# Mutating an antibody Fv against a bacterial DUF4258 protein

The target was a bacterial DUF4258 domain-containing protein: MAFNHVQKDDALEFIQRCVKERKVFWTYHVNMRIKERSIPRQMIMDSAADLEIIEQYPEDKYFPSFLVCSRYMGTVFHALFAVDMDNDNVRIVTAYYPDLKIWNDDLKTRRKS

The starting Fv, numbered sequentially along each chain, was: VH: QVQLVQSGAEVKKPGSSVKVSCKASGGTIRNLVISWVRQAPGQGLEWMGWIRPFFRTTNYAQKFQGRVIITADESSNTAYMELNSLKSEDTAVYYCAKIQVKWTGPDSPNAYPLIQIWGQGTMVTVSS VL: DIVLTQTPLSLPVSLGDQASISCRSSQSLEDDDGNNLLHWYLQKPGQSPKLLIYKASDRASGVPDRFSGSGSGTDFTLKISRVEAEDLGVYFCSQGYDLDNYTFGAGTKLELK

The two are predicted to dock like this:
């Protein structure tokens, strides 16, 4: 089973639309990070046009999930979206500022295999 | 509002194959997760596998791996289950069902599958 | 493999009786949030199964309140407070904890004495 470029673009388009339309749910983990680590909700909600899928898990057991990279006011962030195609929404499982100890200088590819 | 309508009953010989169809209405099959479950006469239910057409991903129960092929045709809004190398033990009613994947709570990262919508079933009889 | 064991396999009743059906799981069905992912179905003759109870105790839409589910971990019970003719059929428990190993109990036939 192959996940090609066309399917990746369709998934990205779905995520962007859900964000634009406010069809977004927040996990407990992200809500904690918003309170404790100064991750503003606006960062994700305002960045819909700038999302790029950098990792994908289309075979996740329950919801397919996608790690996206984007920018907000000059700062690069990552967010993991679980997609619920059937109910037309996304859930943000985690969000963070990428660490250069883990990510290459492009902040899109991992340093360790 | 999603409904699943299956193809009619079939009688097959051992060693042959069967392909059962499952047409969706009230929803777009591309956005669904379709599962196949069978029930031998007088027996319980047995999961066979599922397909997520949007992502073109399938997963098969180990018992059926290598014998079952689950596909979907978005243009006809129809899923298919093909079972090969039929034996008499494969005599059963075959159901397609829509899996609803549900979050366990409003802010939970956890989810679970729930089967709510079933097709009417297709009797497949394997005899000499 | 998660095995579900139902008792009894046959339950003769008179209309108006209480009925109680047990389902035992070979391993805990409790998730990290404390939810018990055990579901109950009724299958009437010649029909596909219909969902009655999900997550051990939540009634599906349209299911009368004479149906109640209880239990946690490995031990679960379905109760019918006043059996009606439309309640006759075979009751199955199922576990939804693991999609790859989705299993059902053998069934309990609720039938008239």
């Amino acid at each position: 089973m192959a996940f090609n470029h066309v399917q990746k673009d369709d998934a990205l388009e779905f995520i962007q639309r859900c964000v634009k339309e406010r069809k977004v749910f927040w996990t407990y983990h992200v809500n904690m990070r918003i309170k404790e680590r100064s991750i503003p909700r606006q960062m994700i909600m305002d960045s819909a046009a700038d999302l790029e899928i950098i990792e994908q898990y289309p075979e996740d057991k329950y919801f397919p999930s996608f790690l996206v990279c984007s920018r907000y006011m000059g700062t690069v962030f990552h967010a993991l979206f679980a997609v619920d195609m059937d109910n037309d929404n996304v859930r943000i499982v985690t969000a963070y500022y990428p660490d250069l100890k883990i990510w290459n200088d492009d902040l899109k590819t991992r340093r360790k295999s | 509002q999603v409904q699943l309508v299956q193809s009619g009953a079939e009688v097959k010989k051992p060693g042959s194959s069967v392909k059962v169809s499952c047409k969706a209405s009230g929803g777009t099959i591309r956005n669904l997760v379709i599962s196949w479950v069978r029930q031998a006469p007088g027996q319980g239910l047995e999961w066979m596998g599922w397909i997520r057409p949007f992502f073109r991903t399938t997963n098969y129960a180990q018992k059926f791996q290598g014998r079952v092929i689950i596909t979907a045709d978005e243009s006809s809004n129809t899923a298919y289950m093909e079972l090969n190398s039929l034996k008499s033990e494969d005599t059963a009613v075959y159901y397609c069902a829509k899996i609803q994947v549900k979050w366990t709570g409003p802010d939970s990262p956890n989810a679970y599958p729930l089967i709510q919508i079933w097709g009417q079933g297709t009797m497949v009889t394997v005899s000499s | 493999d998660i095995v579900l064991t139902q008792t009894p396999l046959s339950l003769p009743v008179s209309l108006g009786d209480q009925a109680s059906i047990s389902c035992r799981s070979s391993q805990s069905l409790e998730d990290d949030d404390g939810n018990n992912l055990l579901h109950w179905y009724l299958q009437k003759p010649g029909q596909s199964p219909k969902l009655l109870i999900y997550k051990a105790s939540d009634r599906a839409s349209g299911v009368p309140d004479r149906f109640s589910g209880s239990g946690s971990g490995t031990d679960f019970t379905l109760k019918i407070s006043r059996v009606e003719a439309e309640d006759l059929g075979v009751y199955f428990c199922s576990q939804g904890y693991d999609l790859d190993n989705y299993t059902f109990g053998a069934g309990t036939k609720l039938e008239l004495k």

However plausible they look, the structures and binding effects described here were predicted, not measured.

## Variant 1

The first variant carried heavy p.Gly105Asp/p.Ser108Ala/p.Pro109Ala/p.Ala111Leu, all in CDR-H3. Gly105 and Ser108 had made backbone hydrogen bonds to target Arg91, Pro109 had grazed target Thr27 and Val93, and Ala111 had rested against target Tyr62 and Phe63. The set was predicted to be strongly deleterious. No reliable complex emerged, perhaps because the loop could no longer fit around Arg91.

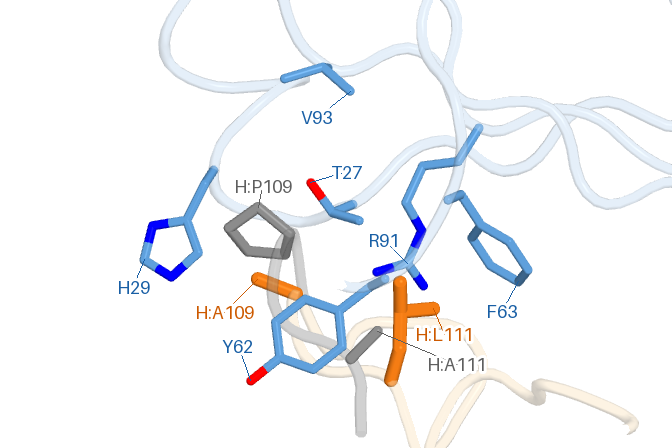
Heavy p.Pro109Ala/p.Ala111Leu, with old side chains gray, new ones orange and target residues, including Thr27, Tyr62 and Phe63, blue. Dashes in these pictures mark polar contacts in a single prediction; only those that persist from model to model count as bonds in the text.

## Variant 2

Heavy p.Phe54Ile/p.Arg56Val/p.Thr57Asn/p.Gly105Arg changed the same glycine and three CDR-H2 residues. Phe54 had covered target Asp10, Ala11 and Met85, Arg56 had met target Gln7, and Thr57 had lain against target Pro58 and Glu59. These mutations were predicted to impair binding. The binding mode became uncertain, and loss of the broad aromatic ring may have contributed.

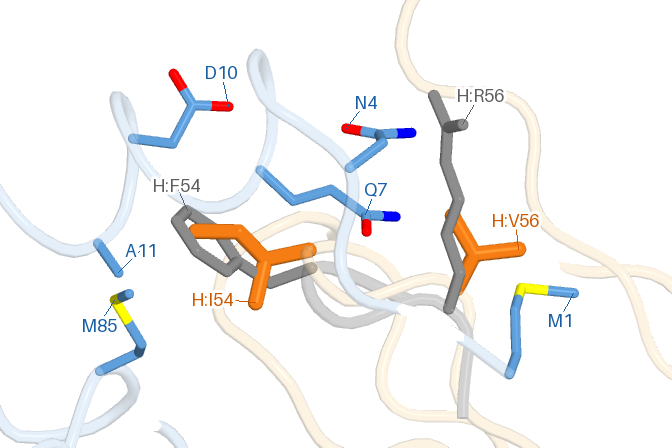
Heavy p.Phe54Ile/p.Arg56Val beside target Gln7, Asp10, Ala11 and Met85.

## Variant 3

Heavy p.Asn31Lys/p.Lys102Leu/p.Asp107Tyr came with light p.Tyr97Lys. Heavy Asn31 had contacted target Met85, Lys102 had brushed target Phe63, and Asp107 had lain along target Thr27 and Tyr28, pairing backbones with the latter. The light Tyr97 backbone had bonded to target Tyr62. Binding was predicted to diminish sharply, and no dependable structure showed why.

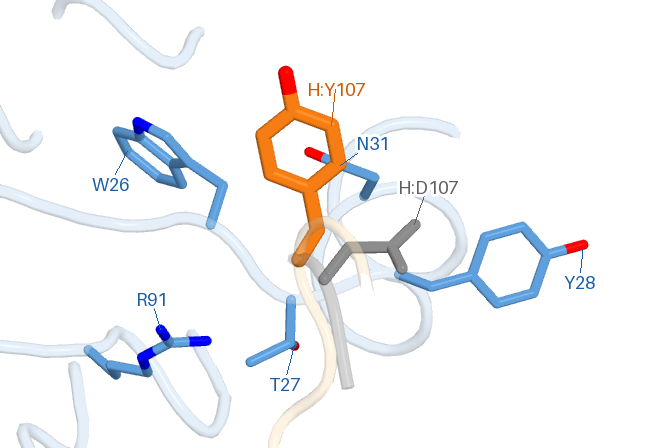
Heavy p.Asp107Tyr with target Trp26, Thr27 and Tyr28.

## Variant 4

Next came heavy p.Phe55Ile/p.Thr57Ser/p.Pro113Ser and light p.Asp100Val. Heavy Phe55 had occupied a hydrophobic patch of target Phe3, Pro58, Pro64, Phe66 and Val83, with heavy Thr57 at its edge. Heavy Pro113 had leaned on target Tyr62, and light Asp100 had skimmed target Lys61. The combination was predicted to impair binding severely. The Fv could not be placed reliably, possibly because isoleucine covered too little of that patch.

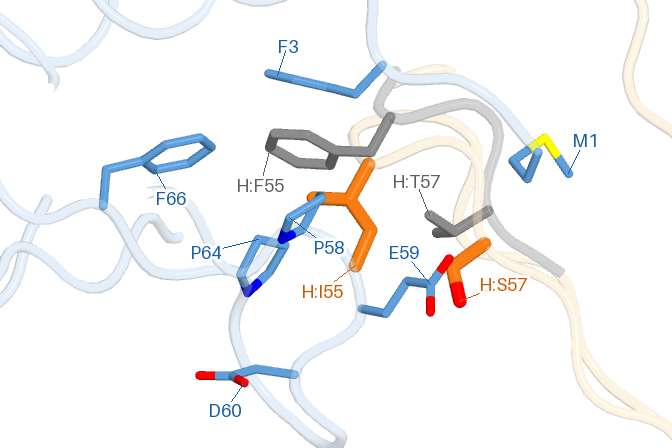
Heavy p.Phe55Ile/p.Thr57Ser, overlaid on the earlier pose, near target Phe3, Pro58, Pro64 and Phe66.

## Variant 5

Heavy p.Phe55Asn/p.Asp107Asn and light p.Tyr97Phe revisited the residues on the hydrophobic patch, target Tyr28 and target Tyr62, respectively. The predicted effect was highly deleterious. No convincing complex formed, and a polar amide among the patch's nonpolar side chains was a likely liability.

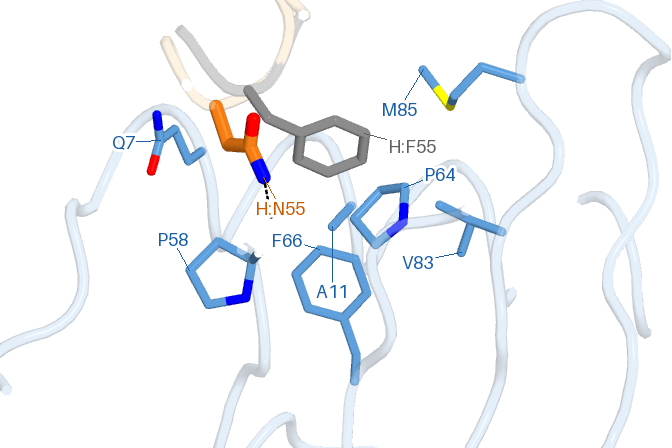
Heavy p.Phe55Asn among target Pro58, Pro64, Phe66 and Val83.

## Variant 6

This variant combined heavy p.Asn31Lys/p.Arg52Met/p.Ser108Gln with light p.Asp98Glu. Heavy Arg52 had hydrogen-bonded to the backbone of target Asp60, Lys61 and Tyr62, while heavy Asn31 and Ser108 had met target Met85 and Arg91. Light Asp98 had formed a salt bridge with target Lys61. Together they were predicted to diminish binding greatly. The geometry was unresolved, but methionine cannot donate arginine's hydrogen bonds, which probably mattered.

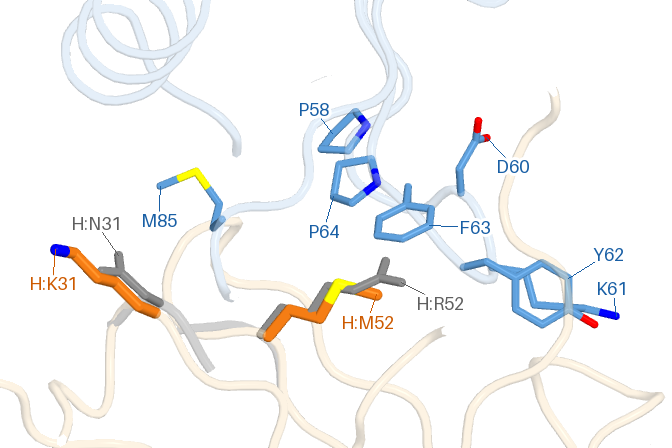
Heavy p.Asn31Lys/p.Arg52Met, overlaid on the earlier pose, near target Asp60, Lys61, Tyr62 and Met85.

## Variant 7

Heavy p.Pro106Ala/p.Asp107Tyr and light p.Tyr97Ser replaced residues whose backbones had bonded to target Arg91, Tyr28 and Tyr62, respectively. The result was predicted to be roughly neutral, and the starting design was retained. Heavy Ala106 and Tyr107 preserved their contacts, plausibly because backbone bonds can survive a side-chain swap. Light Ser97 only grazed target Tyr62.

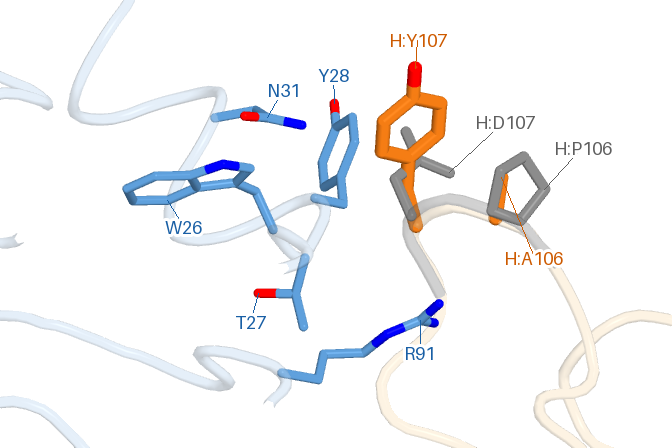
Heavy p.Pro106Ala/p.Asp107Tyr beside target Thr27, Tyr28 and Arg91.

## Variant 8

In heavy p.Arg30Gly/p.Thr57Ile/p.Gly105Gln/p.Ala111Phe, the newly tested position was Arg30 of CDR-H1, which had been salt-bridged to target Asp10. The others had met target Pro58 and Glu59, Arg91, and Tyr62 and Phe63, in that order. The prediction was that this probably impaired binding. Heavy Phe111 additionally reached target Arg91, but Gly30 and Gln105 held no stable contacts and Ile57 lost target Glu59. Those losses may have outweighed the added packing.

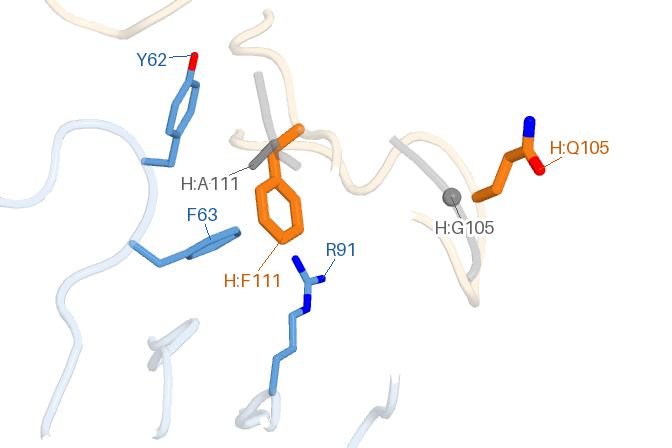
Heavy p.Gly105Gln/p.Ala111Phe with target Tyr62, Phe63 and Arg91.

## Variant 9

Heavy p.Phe55Leu/p.Ser108Asp/p.Pro113Ile altered the residues on the hydrophobic patch, target Arg91 and target Tyr62. It was predicted to be deleterious. Leu55 gained a backbone bond to target Gln7 but reached only the patch's two prolines, while Ile113 stayed on Tyr62. Heavy Asp108 and Gly105 both lacked the earlier bonds to Arg91, suggesting that an opposite charge nearby was no substitute for backbone geometry.

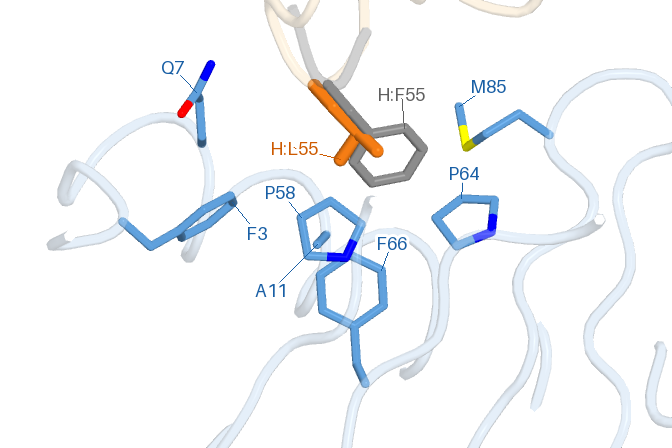
Heavy p.Phe55Leu among target Phe3, Gln7, Pro58, Pro64 and Phe66.

## Variant 10

Heavy p.Arg52Pro/p.Phe55Lys/p.Ile99Tyr/p.Trp103Tyr changed the backbone-binding arginine, the patch phenylalanine and two CDR-H3 residues. Ile99 had just reached target Asp86, and Trp103 had packed against target Phe63, Ala82 and Arg91. Binding was predicted to be badly impaired. No trustworthy arrangement was found, and lost hydrogen bonds or a charge in the hydrophobic patch could each have been responsible.

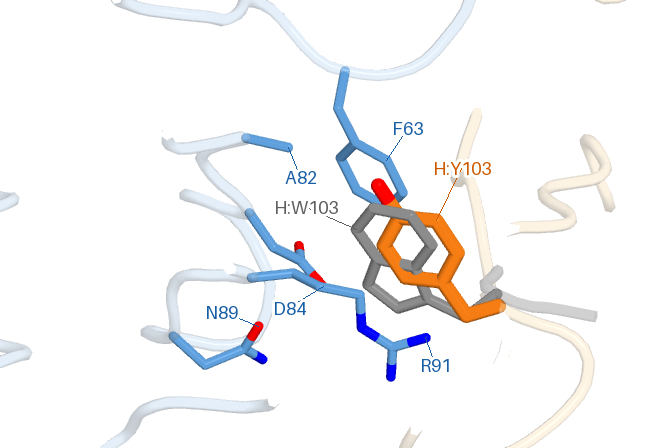
Heavy p.Trp103Tyr, overlaid on the earlier pose, near target Phe63, Ala82 and Arg91.

## Variant 11

Heavy p.Phe54Ile/p.Gln100Asn/p.Pro109Gln accompanied light p.Asp98Glu. Heavy Gln100 had brushed target Asp86 and Asn87, and Pro109 had been similarly marginal, whereas heavy Phe54 had packed around target Ala11 and light Asp98 had paired with target Lys61. A strongly deleterious effect was predicted. As with the earlier variant containing heavy Ile54, no clear binding mode remained, which cast suspicion on that mutation without isolating it.

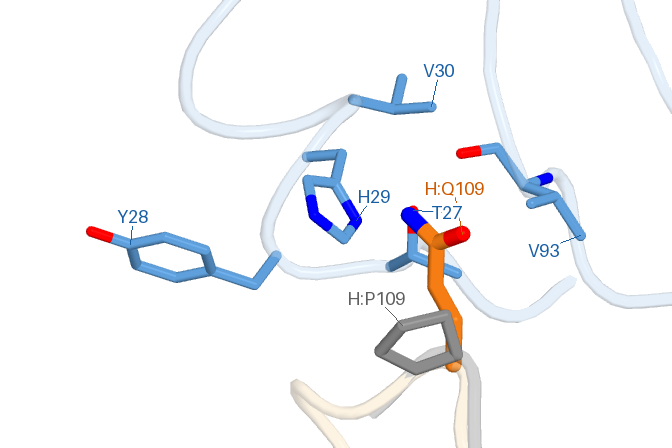
Heavy p.Pro109Gln, overlaid on the earlier pose, near target Thr27, His29 and Val93.

## Variant 12

Heavy p.Gln100His/p.Val101Tyr/p.Pro109Asp and light p.Asp98Phe returned to three of those positions and added heavy Val101, which had sat against target Tyr62 and Phe63. The variant was predicted to diminish binding. Heavy Asp109 gained a hydrogen bond to target Thr27, and His100 and Tyr101 kept the same partners. The cost may have come from light Phe98 giving up the salt bridge, and heavy Arg52 and Gly105 each losing a hydrogen bond.

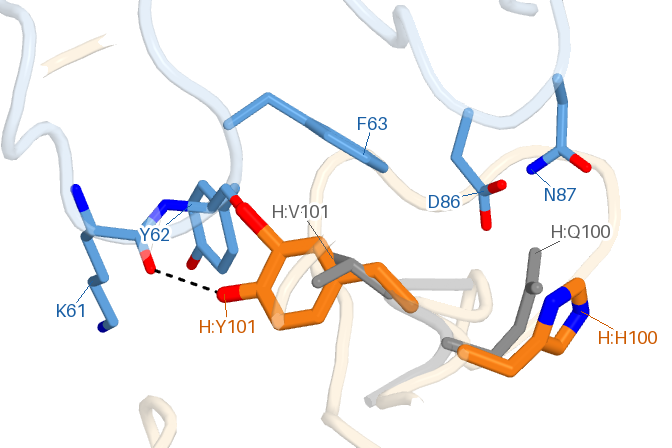
Heavy p.Gln100His/p.Val101Tyr beside target Tyr62, Phe63, Asp86 and Asn87.

## Variant 13

Heavy p.Pro109Asp/p.Pro113Val was paired with light p.Leu99Ile. The first proline had skimmed target Thr27 and Val93, the second had rested on target Tyr62, and the leucine had contacted target Lys61. This set was predicted to improve binding, and all three mutations were carried forward in the best design so far.

Heavy Asp109 hydrogen-bonded to target Thr27 and packed against it and His29. Heavy Val113 and light Ile99 kept their predecessors' contacts, and light Tyr97 gained a backbone bond to target Lys61, although heavy Arg52 and Gly105 again lost a bond each. A carboxylate plausibly suited the polar threonine and histidine better than proline had, though it had not rescued variant 12.

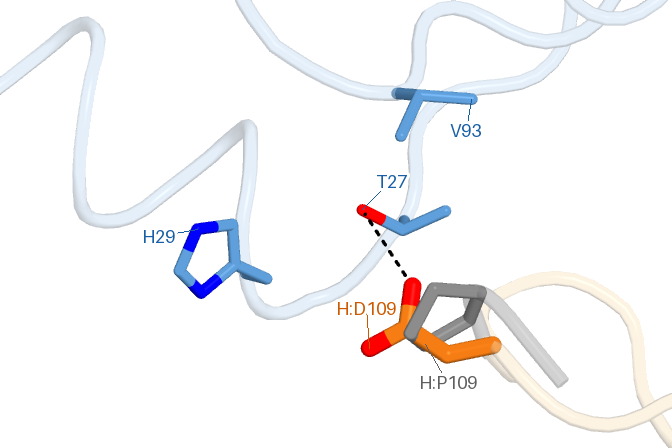
Heavy p.Pro109Asp with target Thr27, His29 and Val93.

## Variant 14

On that background came heavy p.Arg30His/p.Tyr112Met/p.Val113Trp and light p.Tyr97Ile. Heavy Arg30 had paired with target Asp10, and the other three had all touched target Tyr62, heavy Tyr112 only faintly. Relative to the best design so far, binding was predicted to diminish steeply. No credible complex was obtained, perhaps because the salt bridge was lost or tryptophan crowded Tyr62.

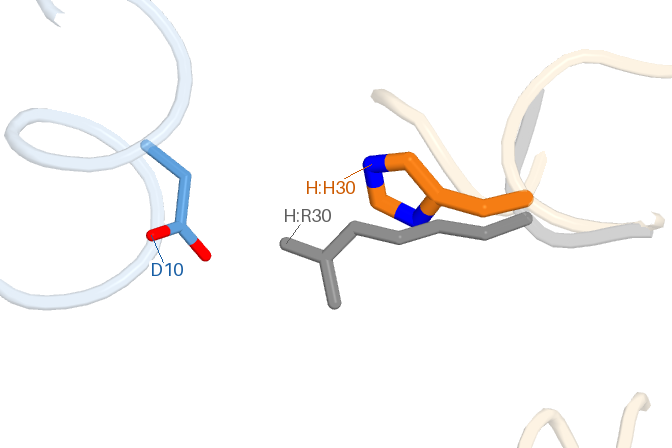
Heavy p.Arg30His, overlaid on the earlier pose, near target Asp10.

## Variant 15

Heavy p.Val101Arg/p.Ser108Thr and light p.Tyr97Phe replaced the valine on target Tyr62 and Phe63, the serine bonded to target Arg91, and the tyrosine bonded to target Lys61 and Tyr62. They were predicted to be highly deleterious. Heavy Thr108 kept its bond, but Arg101 lost target Tyr62, light Phe97 made no lasting contact, and some CDR-H2 packing disappeared. A long, charged side chain may have fitted poorly against the aromatic pair.

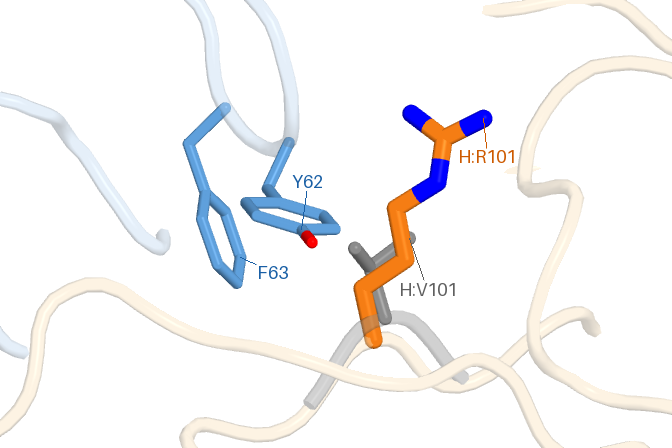
Heavy p.Val101Arg beside target Tyr62 and Phe63.

## Variant 16

Heavy p.Arg30Tyr/p.Leu32His/p.Val101Ile changed the partner of target Asp10, a CDR-H1 leucine that had grazed target Asp86, and the valine on the aromatic pair. The trio was predicted to impair binding. His32 gained a hydrogen bond to Asp86 and Ile101 kept both partners, but Tyr30 scarcely reached Asp10. Heavy Ala111 and light Ile99 also lost packing. The broken salt bridge seemed a likely contributor.

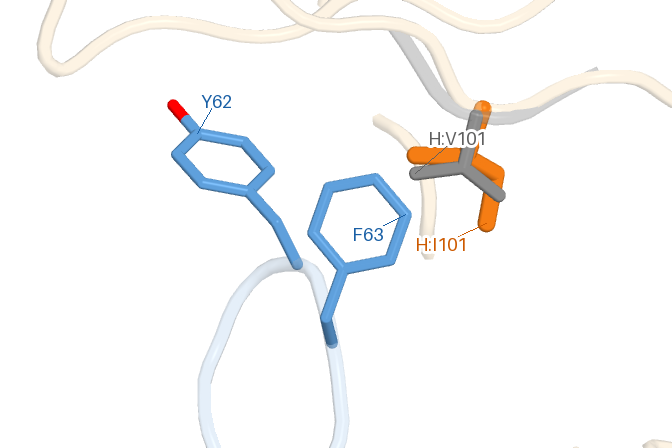
Heavy p.Val101Ile beside target Tyr62 and Phe63.

## Variant 17

Heavy p.Leu32Lys/p.Lys102Leu/p.Asp107Tyr was combined with light p.Tyr97Leu. Heavy Leu32 and Lys102 had only brushed target Asp86 and Phe63, heavy Asp107 had engaged target Thr27 and Tyr28, and light Tyr97 had bonded to target Lys61 and Tyr62. The variant was predicted to boost binding, and all four mutations were kept.

Heavy Lys32 formed a salt bridge with target Asp86, while Leu102 remained peripheral. Heavy Tyr107 packed against target Tyr28 without the backbone bond, and light Leu97 retained the bond to target Tyr62. Heavy Phe54 also reached target Phe3, and heavy Gly105 recovered its bond to target Arg91. The new charge pair was an attractive explanation, although it was never tested alone.

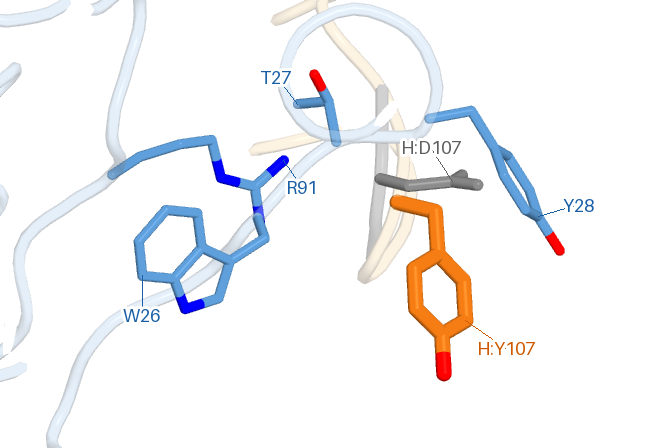
Heavy p.Asp107Tyr with target Trp26, Thr27, Tyr28 and Arg91.

## The final design and what the target favored

Variant 17 was the best overall, carrying heavy p.Leu32Lys/p.Lys102Leu/p.Asp107Tyr/p.Pro109Asp/p.Pro113Val and light p.Tyr97Leu/p.Leu99Ile. Together these were predicted to improve binding greatly over the start, with moderate confidence in the modelled interface.

Its sequence was: VH: QVQLVQSGAEVKKPGSSVKVSCKASGGTIRNKVISWVRQAPGQGLEWMGWIRPFFRTTNYAQKFQGRVIITADESSNTAYMELNSLKSEDTAVYYCAKIQVLWTGPYSDNAYVLIQIWGQGTMVTVSS VL: DIVLTQTPLSLPVSLGDQASISCRSSQSLEDDDGNNLLHWYLQKPGQSPKLLIYKASDRASGVPDRFSGSGSGTDFTLKISRVEAEDLGVYFCSQGLDIDNYTFGAGTKLELK

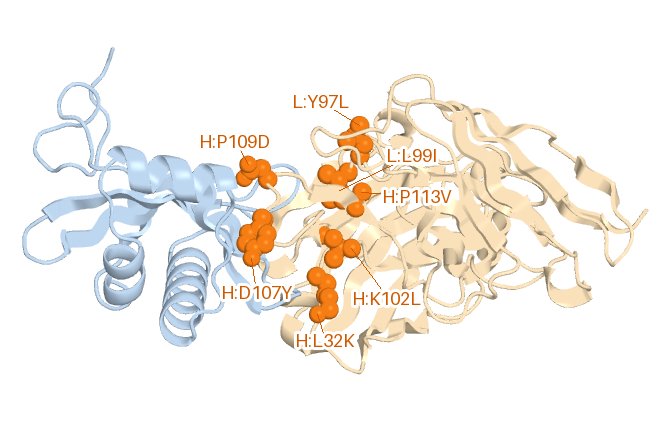
The whole final complex, with the target pale blue, the binder pale orange and side chains that differ from the start as orange spheres.

Because mutations always came in groups, preferences at single positions remained inferences. The predictions favored aromatic rings at heavy 54 and 55 over the target's hydrophobic surface, with heavy Arg52 bonding to the adjacent target backbone. Around target Tyr62 and Phe63, they favored compact nonpolar residues at heavy 101, 111 and 113, alongside heavy Trp103. Heavy Gly105 and Ser108 appeared to suit the turn that presented backbone groups to target Arg91.

They also favored matched polar partners: heavy Arg30 for target Asp10, heavy Lys32 and Lys98 for target Asp86, and heavy Asp109 for target Thr27 and His29. Heavy 107 and light 97 accepted quite different side chains in some combinations. The predictions argued against removing the CDR-H2 rings, replacing heavy Arg30 or Arg52, enlarging heavy Gly105, or pushing bulkier side chains against the target's aromatic pair.